Designing an antibody against a cupin domain protein

A protein surface that mixes charged loops with small nonpolar patches poses a chemical problem: a binder must cover the nonpolar parts without stripping water from charges it cannot pair. Here that surface belongs to a cupin domain-containing protein from Actinomycetota, and the binder is an antibody Fv. All structures and binding effects below come from computation, not experiment.

Target: MPKVSRETASEAVSLEGLDVRTEHLEGGYSVCFESHSADADIAGLFKGLPDDRCQVPRWGYVLEGMIAFRFADGEETYVAGDAYYVPPGHTPVHYAGAEIVEFSPTEGLRETIAVVIGNLKSAGAAR

Starting design: VH: EVKLVESGGGLVQPGGSLRLSCATSGFLFFLFPMAWVRQPPGKALEWLAFIDTEFADGTTDYSASVKGRFTISRDNSQSILYLQMNTLRAEDSATYYCARVLGGGNLENYWGQGTLVTVSA VL: QVLMTQTPLSLPVSLGDQASISCRSSQSLVSSNGNINLEWYLQKPGQSPKLLIYKASTRYSGVPDRFSGSGSGTDFTLKISRVEAEDLGVYYCFQSLHSPPTFGGGTKLEIK

The predicted pose of the binder on its target:
Amino acid sequence: MPKVSRETASEAVSLEGLDVRTEHLEGGYSVCFESHSADADIAGLFKGLPDDRCQVPRWGYVLEGMIAFRFADGEETYVAGDAYYVPPGHTPVHYAGAEIVEFSPTEGLRETIAVVIGNLKSAGAAR
Amino acid sequence: EVKLVESGGGLVQPGGSLRLSCATSGFLFFLFPMAWVRQPPGKALEWLAFIDTEFADGTTDYSASVKGRFTISRDNSQSILYLQMNTLRAEDSATYYCARVLGGGNLENYWGQGTLVTVSA
Amino acid sequence: QVLMTQTPLSLPVSLGDQASISCRSSQSLVSSNGNINLEWYLQKPGQSPKLLIYKASTRYSGVPDRFSGSGSGTDFTLKISRVEAEDLGVYYCFQSLHSPPTFGGGTKLEIK
Repeated sequence: MPKVSRETASEAVSLEGLDVRTEHLEGGYSVCFESHSADADIAGLFKGLPDDRCQVPRWGYVLEGMIAFRFADGEETYVAGDAYYVPPGHTPVHYAGAEIVEFSPTEGLRETIAVVIGNLKSAGAAR
Repeated sequence: EVKLVESGGGLVQPGGSLRLSCATSGFLFFLFPMAWVRQPPGKALEWLAFIDTEFADGTTDYSASVKGRFTISRDNSQSILYLQMNTLRAEDSATYYCARVLGGGNLENYWGQGTLVTVSA
Repeated sequence: QVLMTQTPLSLPVSLGDQASISCRSSQSLVSSNGNINLEWYLQKPGQSPKLLIYKASTRYSGVPDRFSGSGSGTDFTLKISRVEAEDLGVYYCFQSLHSPPTFGGGTKLEIK
């Protein structure tokens, strides 16, 4: 039975304020280990997705710190020790010091990451 | 730790100009909308100007009291917010604060300590 | 611009009193999705403002439960069940639903 940890995950994205380690699991789901080292409201990075929001459901657990998710009609904040489900139509807010593990469908995740990274690279080129 | 530090205030004559700066650290500045708010001595807070992120095309908005005279801008590479104030009047005398804005348009708890602008002959 | 009218302008109290502050807007602060876009801030002497209440009734993290907000539409109230010395200062209501965003005129909470 496979297991994965932050240190053994096969994919890595390291950007300003964000370190994400990802493994694609059998059954069409991926696990992400996220470390947030700066406050970031990443709503703008979802521009181009339906309603400019992430449409991928997320199941997660907060190991340290906190994370928030905003929806069209509200927001929810999760802190260390919380397990959470976040339905489609959200954007995350990262807070410095957060450590989380999160599961989501692989195909939707890849599509969303491609849009987010593309927007981030455009912002980096302008900077 | 999130920090916002305003600078550039001082004494200026009516009709003069000043440029205020807000140096930021501890957050990814380019991902946040930003605002300027002022408070004349002993008076109420007044919202002045807003600038969005590049993902909202850098959209700006101004109060009627400063529109056409003040310009908000940002330098995402240096993480600095600016307020160019032209054609200053005595009623522009105030402490000027910069503030980080939540994605819903709400002001946050992250404000600078302010910089004083005094416009007098 | 949306006019935000606070009453009273000055509210003298004794410590331990209940305090009530009113804010009235010239337009509804309820968005099309039913959210109420009204915030309350406290500015203590010599400090920048601090958020107390958002969405008319939701306390910001770390705000004591003696603070409560209520209201909808155009009429809003902030209540303090037992005033403490740390609660003294100027209270502002604020809206950002209608452009441009606007503050109320402020209510100074002070000792009798």

Binder residues are marked VH or VL and numbered sequentially along each chain; unmarked residues are the target's. At the start, VH CDR-H1 lies across the loop around Asp39 and reaches helical residues Leu45 and Leu120. Each mutant is made from, and compared with, the best design so far, called the working design.

The first swap is VH L31N, at a CDR-H1 leucine resting against Ala40 and Leu45. It scores far below the working design. No reliable binding pose emerges, probably because a polar amide is a poor substitute on this nonpolar patch.

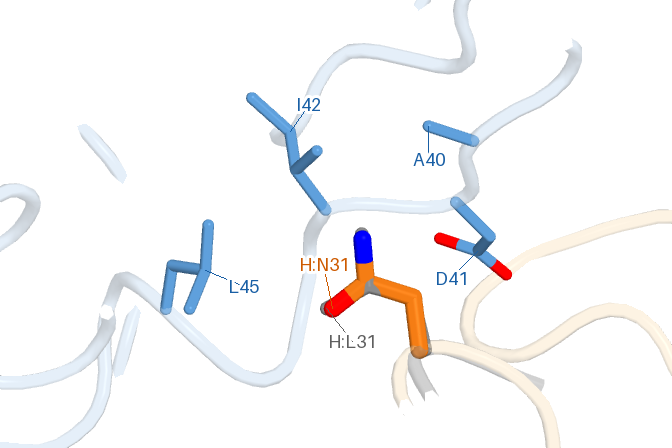
VH L31N is overlaid on the earlier pose near Ala40 and Leu45, with the old side chain gray, the new one orange and target residues blue. Dashes in these pictures mark polar contacts in a single prediction; a bond that most other predictions lack is treated as absent in the text.

VH G104D changes a CDR-H3 glycine that has no steady target contact. The swap is computed to be unfavorable. The aspartate lies against Arg70 without forming a salt bridge, so it may pay for shedding water and get little back.

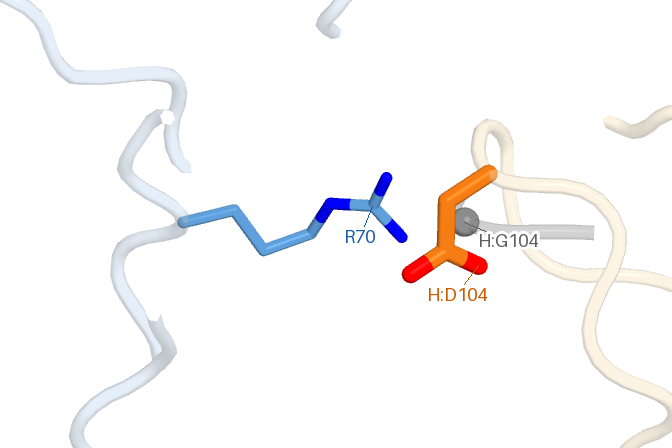
VH G104D is shown beside Arg70.

VL N33D + K55R alters a CDR-L1 asparagine hydrogen-bonded to the Ala72 backbone and a CDR-L2 lysine that grazes Gly74 and Glu75. The result is a large predicted loss. The model cannot place the binder with confidence. A new acid near Asp73 could be repelled, but neither swap is tested alone.

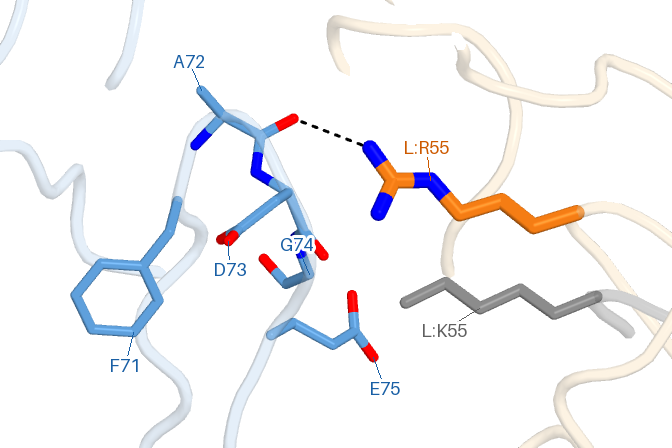
VL K55R is shown with the target stretch from Phe71 to Glu75.

VH F30D + VL N33Y replaces a CDR-H1 phenylalanine lying on Leu120, Ala123 and Arg127, along with the same asparagine at Ala72. This mutant comes out far behind in the prediction. Its pose is uncertain; taking the ring off the helix is a plausible cause, though the tyrosine may contribute.

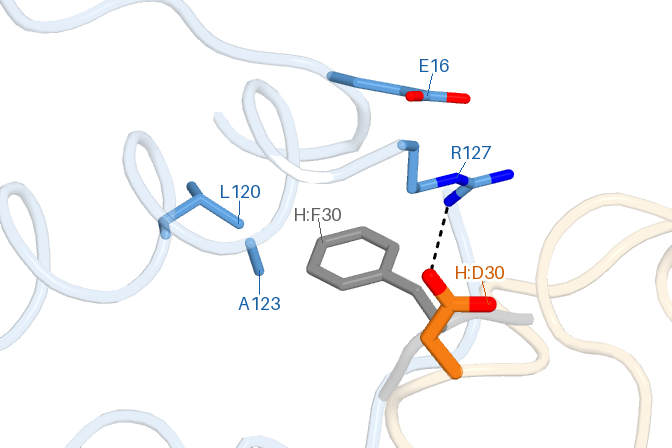
VH F30D is shown near Leu120, Ala123 and Arg127.

VH E54Q + G104S changes a CDR-H2 glutamate touching Ala123 and the contact-free CDR-H3 glycine. The pair is a predicted gain and enters the working design. The glutamine still touches Ala123, the serine brushes Arg70, and VH Arg100 now packs against its salt-bridge partner Asp39. Removing a charge beside a nonpolar residue may help, but the credit cannot be divided.

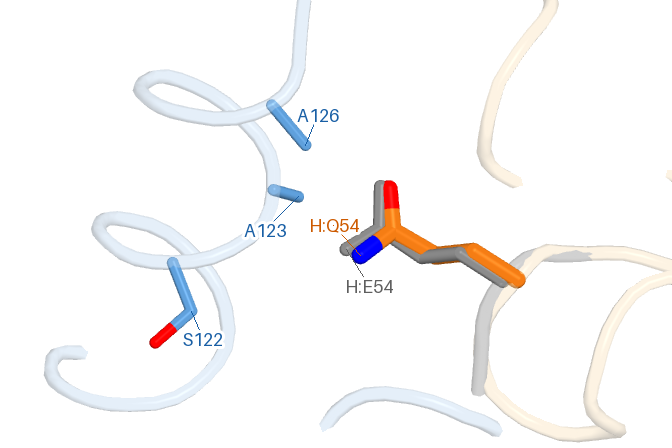
VH E54Q is shown beside Ser122, Ala123 and Ala126.

Next is VH L28T + L31H + D57W. In CDR-H1, VH Leu28 contacts Glu16, Ala38 and Ala40 and shares a backbone hydrogen bond with Asp39, while VH Leu31 covers Ala40 and Leu45. VH Asp57, in CDR-H2, just reaches Lys47. The mutant scores far below the working design. No dependable complex is predicted, and losing VH Leu31 might alone explain that.

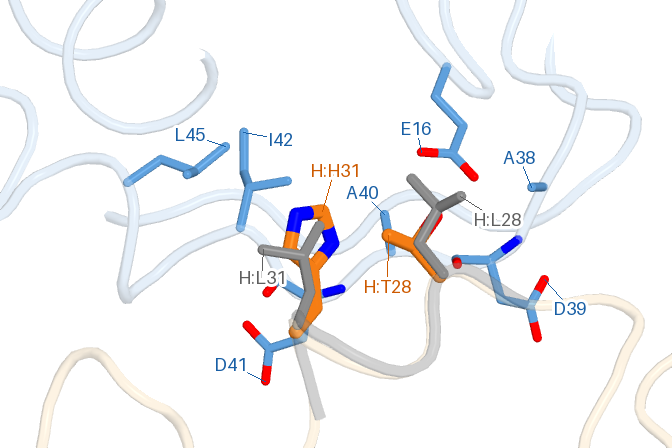
VH L28T + L31H is overlaid on the earlier pose near Glu16, Ala40 and Leu45.

VH F27N + L31S + R100I replaces that leucine again, plus two partners of Asp39: a CDR-H1 phenylalanine and the salt-bridging CDR-H3 arginine. The combination is computed to be strongly unfavorable. The binder has no well-defined position, and any of the three changes could be responsible.

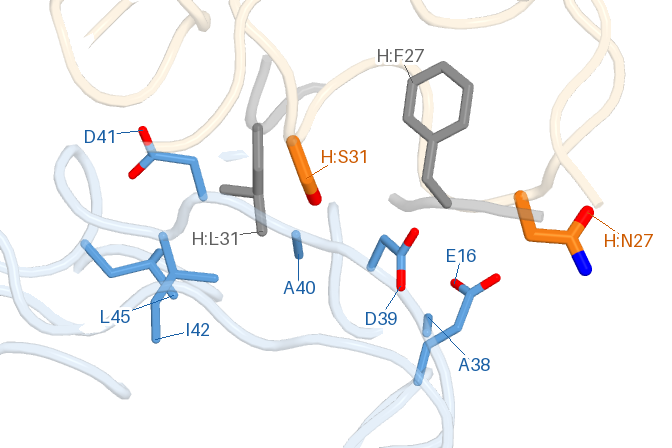
VH F27N + L31S is shown near Asp39, Ala40 and Leu45.

VH P33S + VH L107I + VL L97S involves CDR-H1, CDR-H3 and CDR-L3 residues with no steady target contact. It comes out ahead in the prediction, and all three swaps are kept. The new residues make no steady contact either, but VH Leu102 now meets Val93, and a hydrogen bond from the VH Gly103 backbone to Asp41 is lost. The loops may settle differently, though the contacts do not clearly explain the gain.

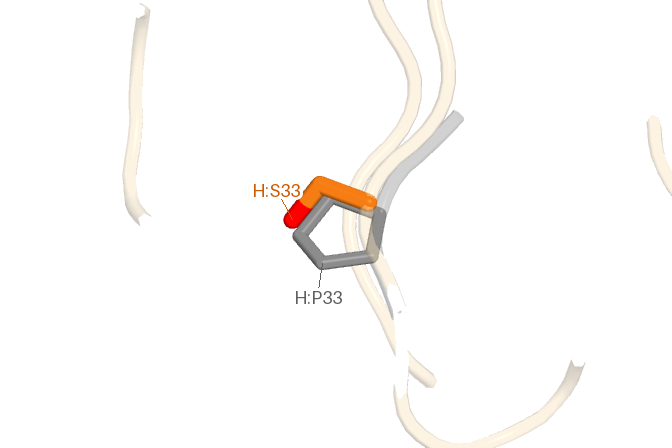
VH P33S is shown with no target residue close enough to draw.

VH R100L changes only the arginine that packs and pairs with Asp39. The predicted loss is large, and no trustworthy pose remains. Leucine offers hydrocarbon but no charge, which suggests that the salt bridge anchors the interface.

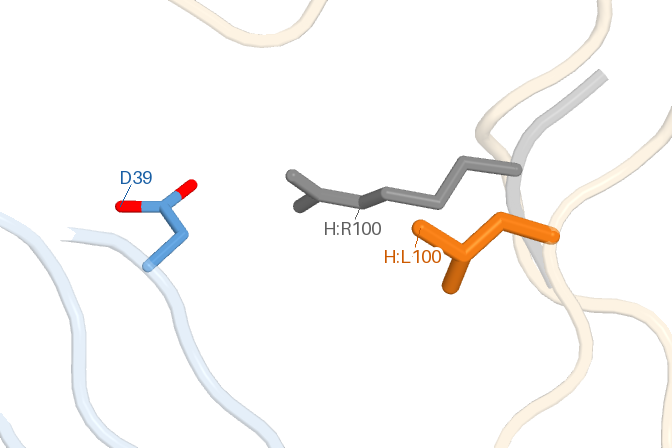
VH R100L is shown beside Asp39.

VH L28K + G58F replaces the leucine on Glu16, Ala38 and Ala40, and a CDR-H2 glycine without steady contact. It scores below the working design. The lysine keeps the old contacts and adds a salt bridge to Glu16 and a hydrogen bond to its backbone, while the phenylalanine finds no partner. Meanwhile VH Phe55 leaves Ala123 and framework VH Asn76 leaves Arg127. Those losses may outweigh the new bonds, and either swap could cause them.

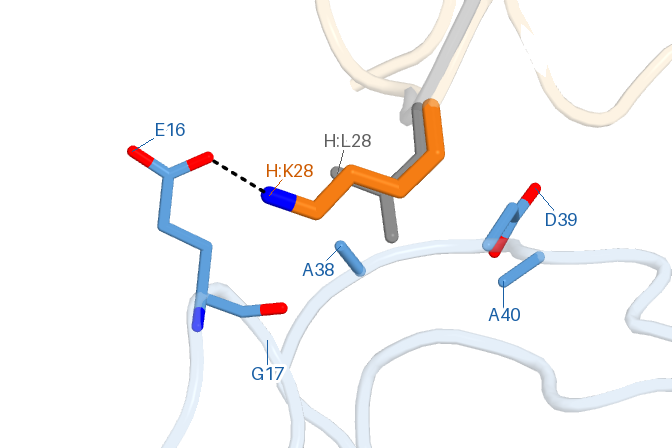
VH L28K is shown with Glu16, Ala38 and Ala40.

VH F30W + VH F32E + VL N33Y changes the ring on Leu120, Ala123 and Arg127, another CDR-H1 ring spanning Asp39 to Asp41, and the asparagine now only skimming Ala72 and Asp73. The mutant falls far behind in the prediction. Its placement is unresolved. A glutamate between two target aspartates is a likely liability, although it is not isolated here.

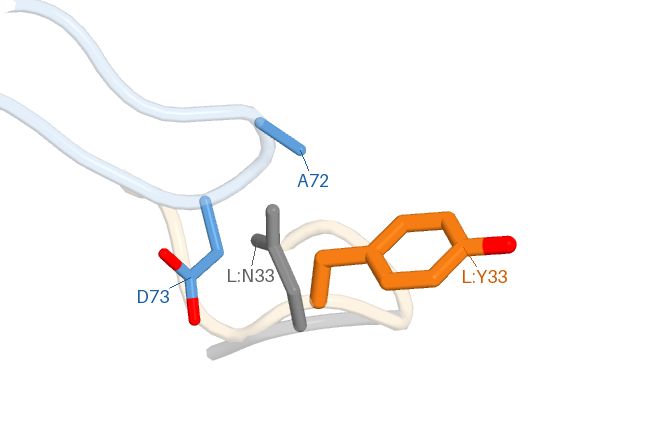
VL N33Y is overlaid on the earlier pose beside Ala72 and Asp73.

VH L28F + L31I puts other nonpolar residues in place of the leucines that share Ala40 and reach Glu16 and Leu45, respectively. This is computed to be highly unfavorable. No convincing pose is found, so shape seems to matter beyond hydrophobicity. Isoleucine branches closer to the backbone and may fit badly, but the ring could share the blame.

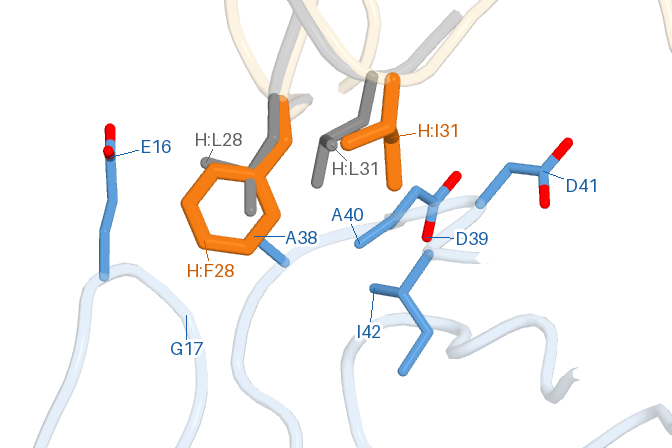
VH L28F + L31I is overlaid on the earlier pose near Glu16, Ala40 and Ile42.

VH L28Y alone replaces the leucine against Glu16, Ala38 and Ala40. It scores about level with the working design and is not kept. Tyrosine preserves those contacts and the backbone bond to Asp39, and adds Gly17. There appears to be room for a ring, which casts more suspicion on VH L31I in the previous mutant.

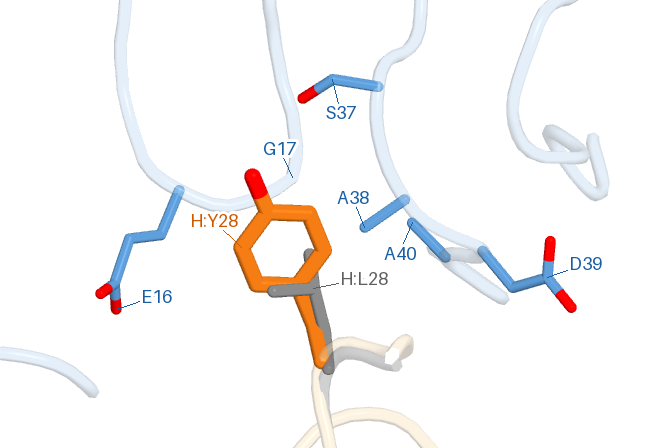
VH L28Y is shown with Glu16, Gly17, Ala38 and Ala40.

VL K55F replaces the lysine lightly touching Gly74 and Glu75. The outcome is a predicted loss. The ring settles on Gly74, VL Tyr54 hydrogen-bonds to Glu75 and the VH Gly103 backbone regains Asp41, but VH Arg100 loses its packing on Asp39. That change, or removing a positive charge near Glu75, may cost more than the additions return.

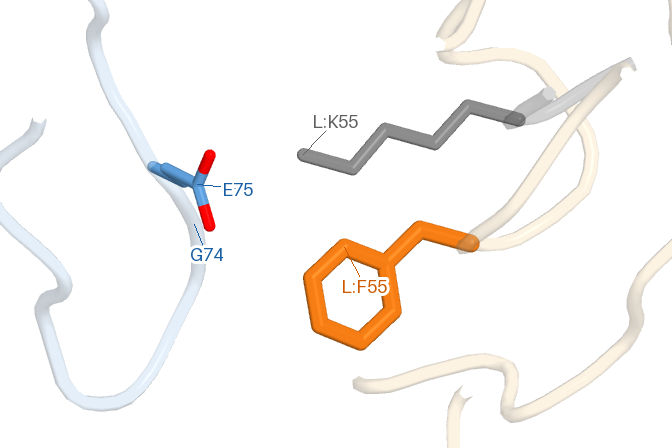
VL K55F is shown beside Gly74 and Glu75.

VH F55Q replaces a CDR-H2 phenylalanine resting on Gly44, Leu45 and Ala123. The swap is computed to be favorable and is kept. Glutamine holds all three contacts, and its backbone hydrogen-bonds to Lys47, although VH Leu31 loses Ala40 and VH Gln54 loses Ala123. A flexible polar side chain may better suit this spot beside a charged residue.

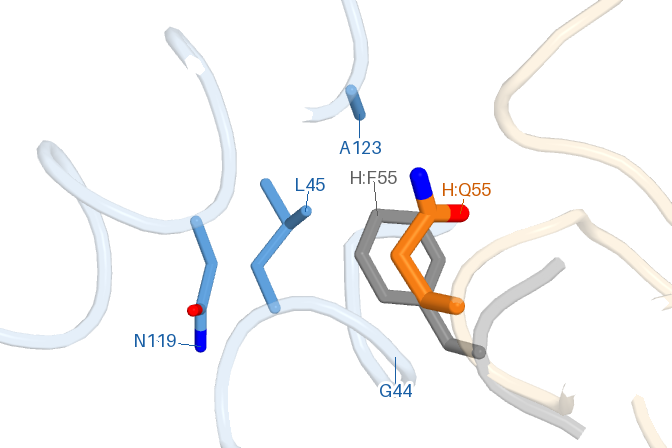
VH F55Q is shown with Gly44, Leu45 and Ala123.

The best design overall carries VH P33S + E54Q + F55Q + G104S + L107I and VL L97S. It scores far above the start, with a confidently predicted interface.

Final design: VH: EVKLVESGGGLVQPGGSLRLSCATSGFLFFLFSMAWVRQPPGKALEWLAFIDTQQADGTTDYSASVKGRFTISRDNSQSILYLQMNTLRAEDSATYYCARVLGSGNIENYWGQGTLVTVSA VL: QVLMTQTPLSLPVSLGDQASISCRSSQSLVSSNGNINLEWYLQKPGQSPKLLIYKASTRYSGVPDRFSGSGSGTDFTLKISRVEAEDLGVYYCFQSSHSPPTFGGGTKLEIK

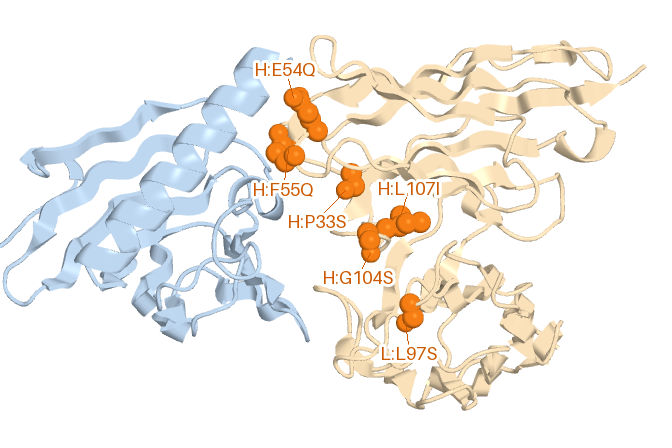
The final complex is shown with the target pale blue, the binder pale orange and side chains that differ from the start as orange spheres.

For this target, the predictions favor a nonpolar CDR-H1 supported by well-placed charges. Single swaps argue most clearly for leucine at VH 31, against Leu45, and arginine at VH 100, paired with Asp39. VH Phe27 and VH Phe32 cover the Asp39 loop and VH Phe30 covers the helix at Leu120, though these rings are only tested in combinations. VH Asp57 supplies a second salt bridge, to Lys47.

VH 28 accepts leucine or tyrosine, glutamine is preferred to phenylalanine at VH 55, and lysine to phenylalanine at VL 55. The other retained swaps are supported only as groups. The predictions argue against disturbing VH Leu31, removing the charge that meets Asp39, or placing aspartate at VH 104, and they do not reliably reward extra contacts.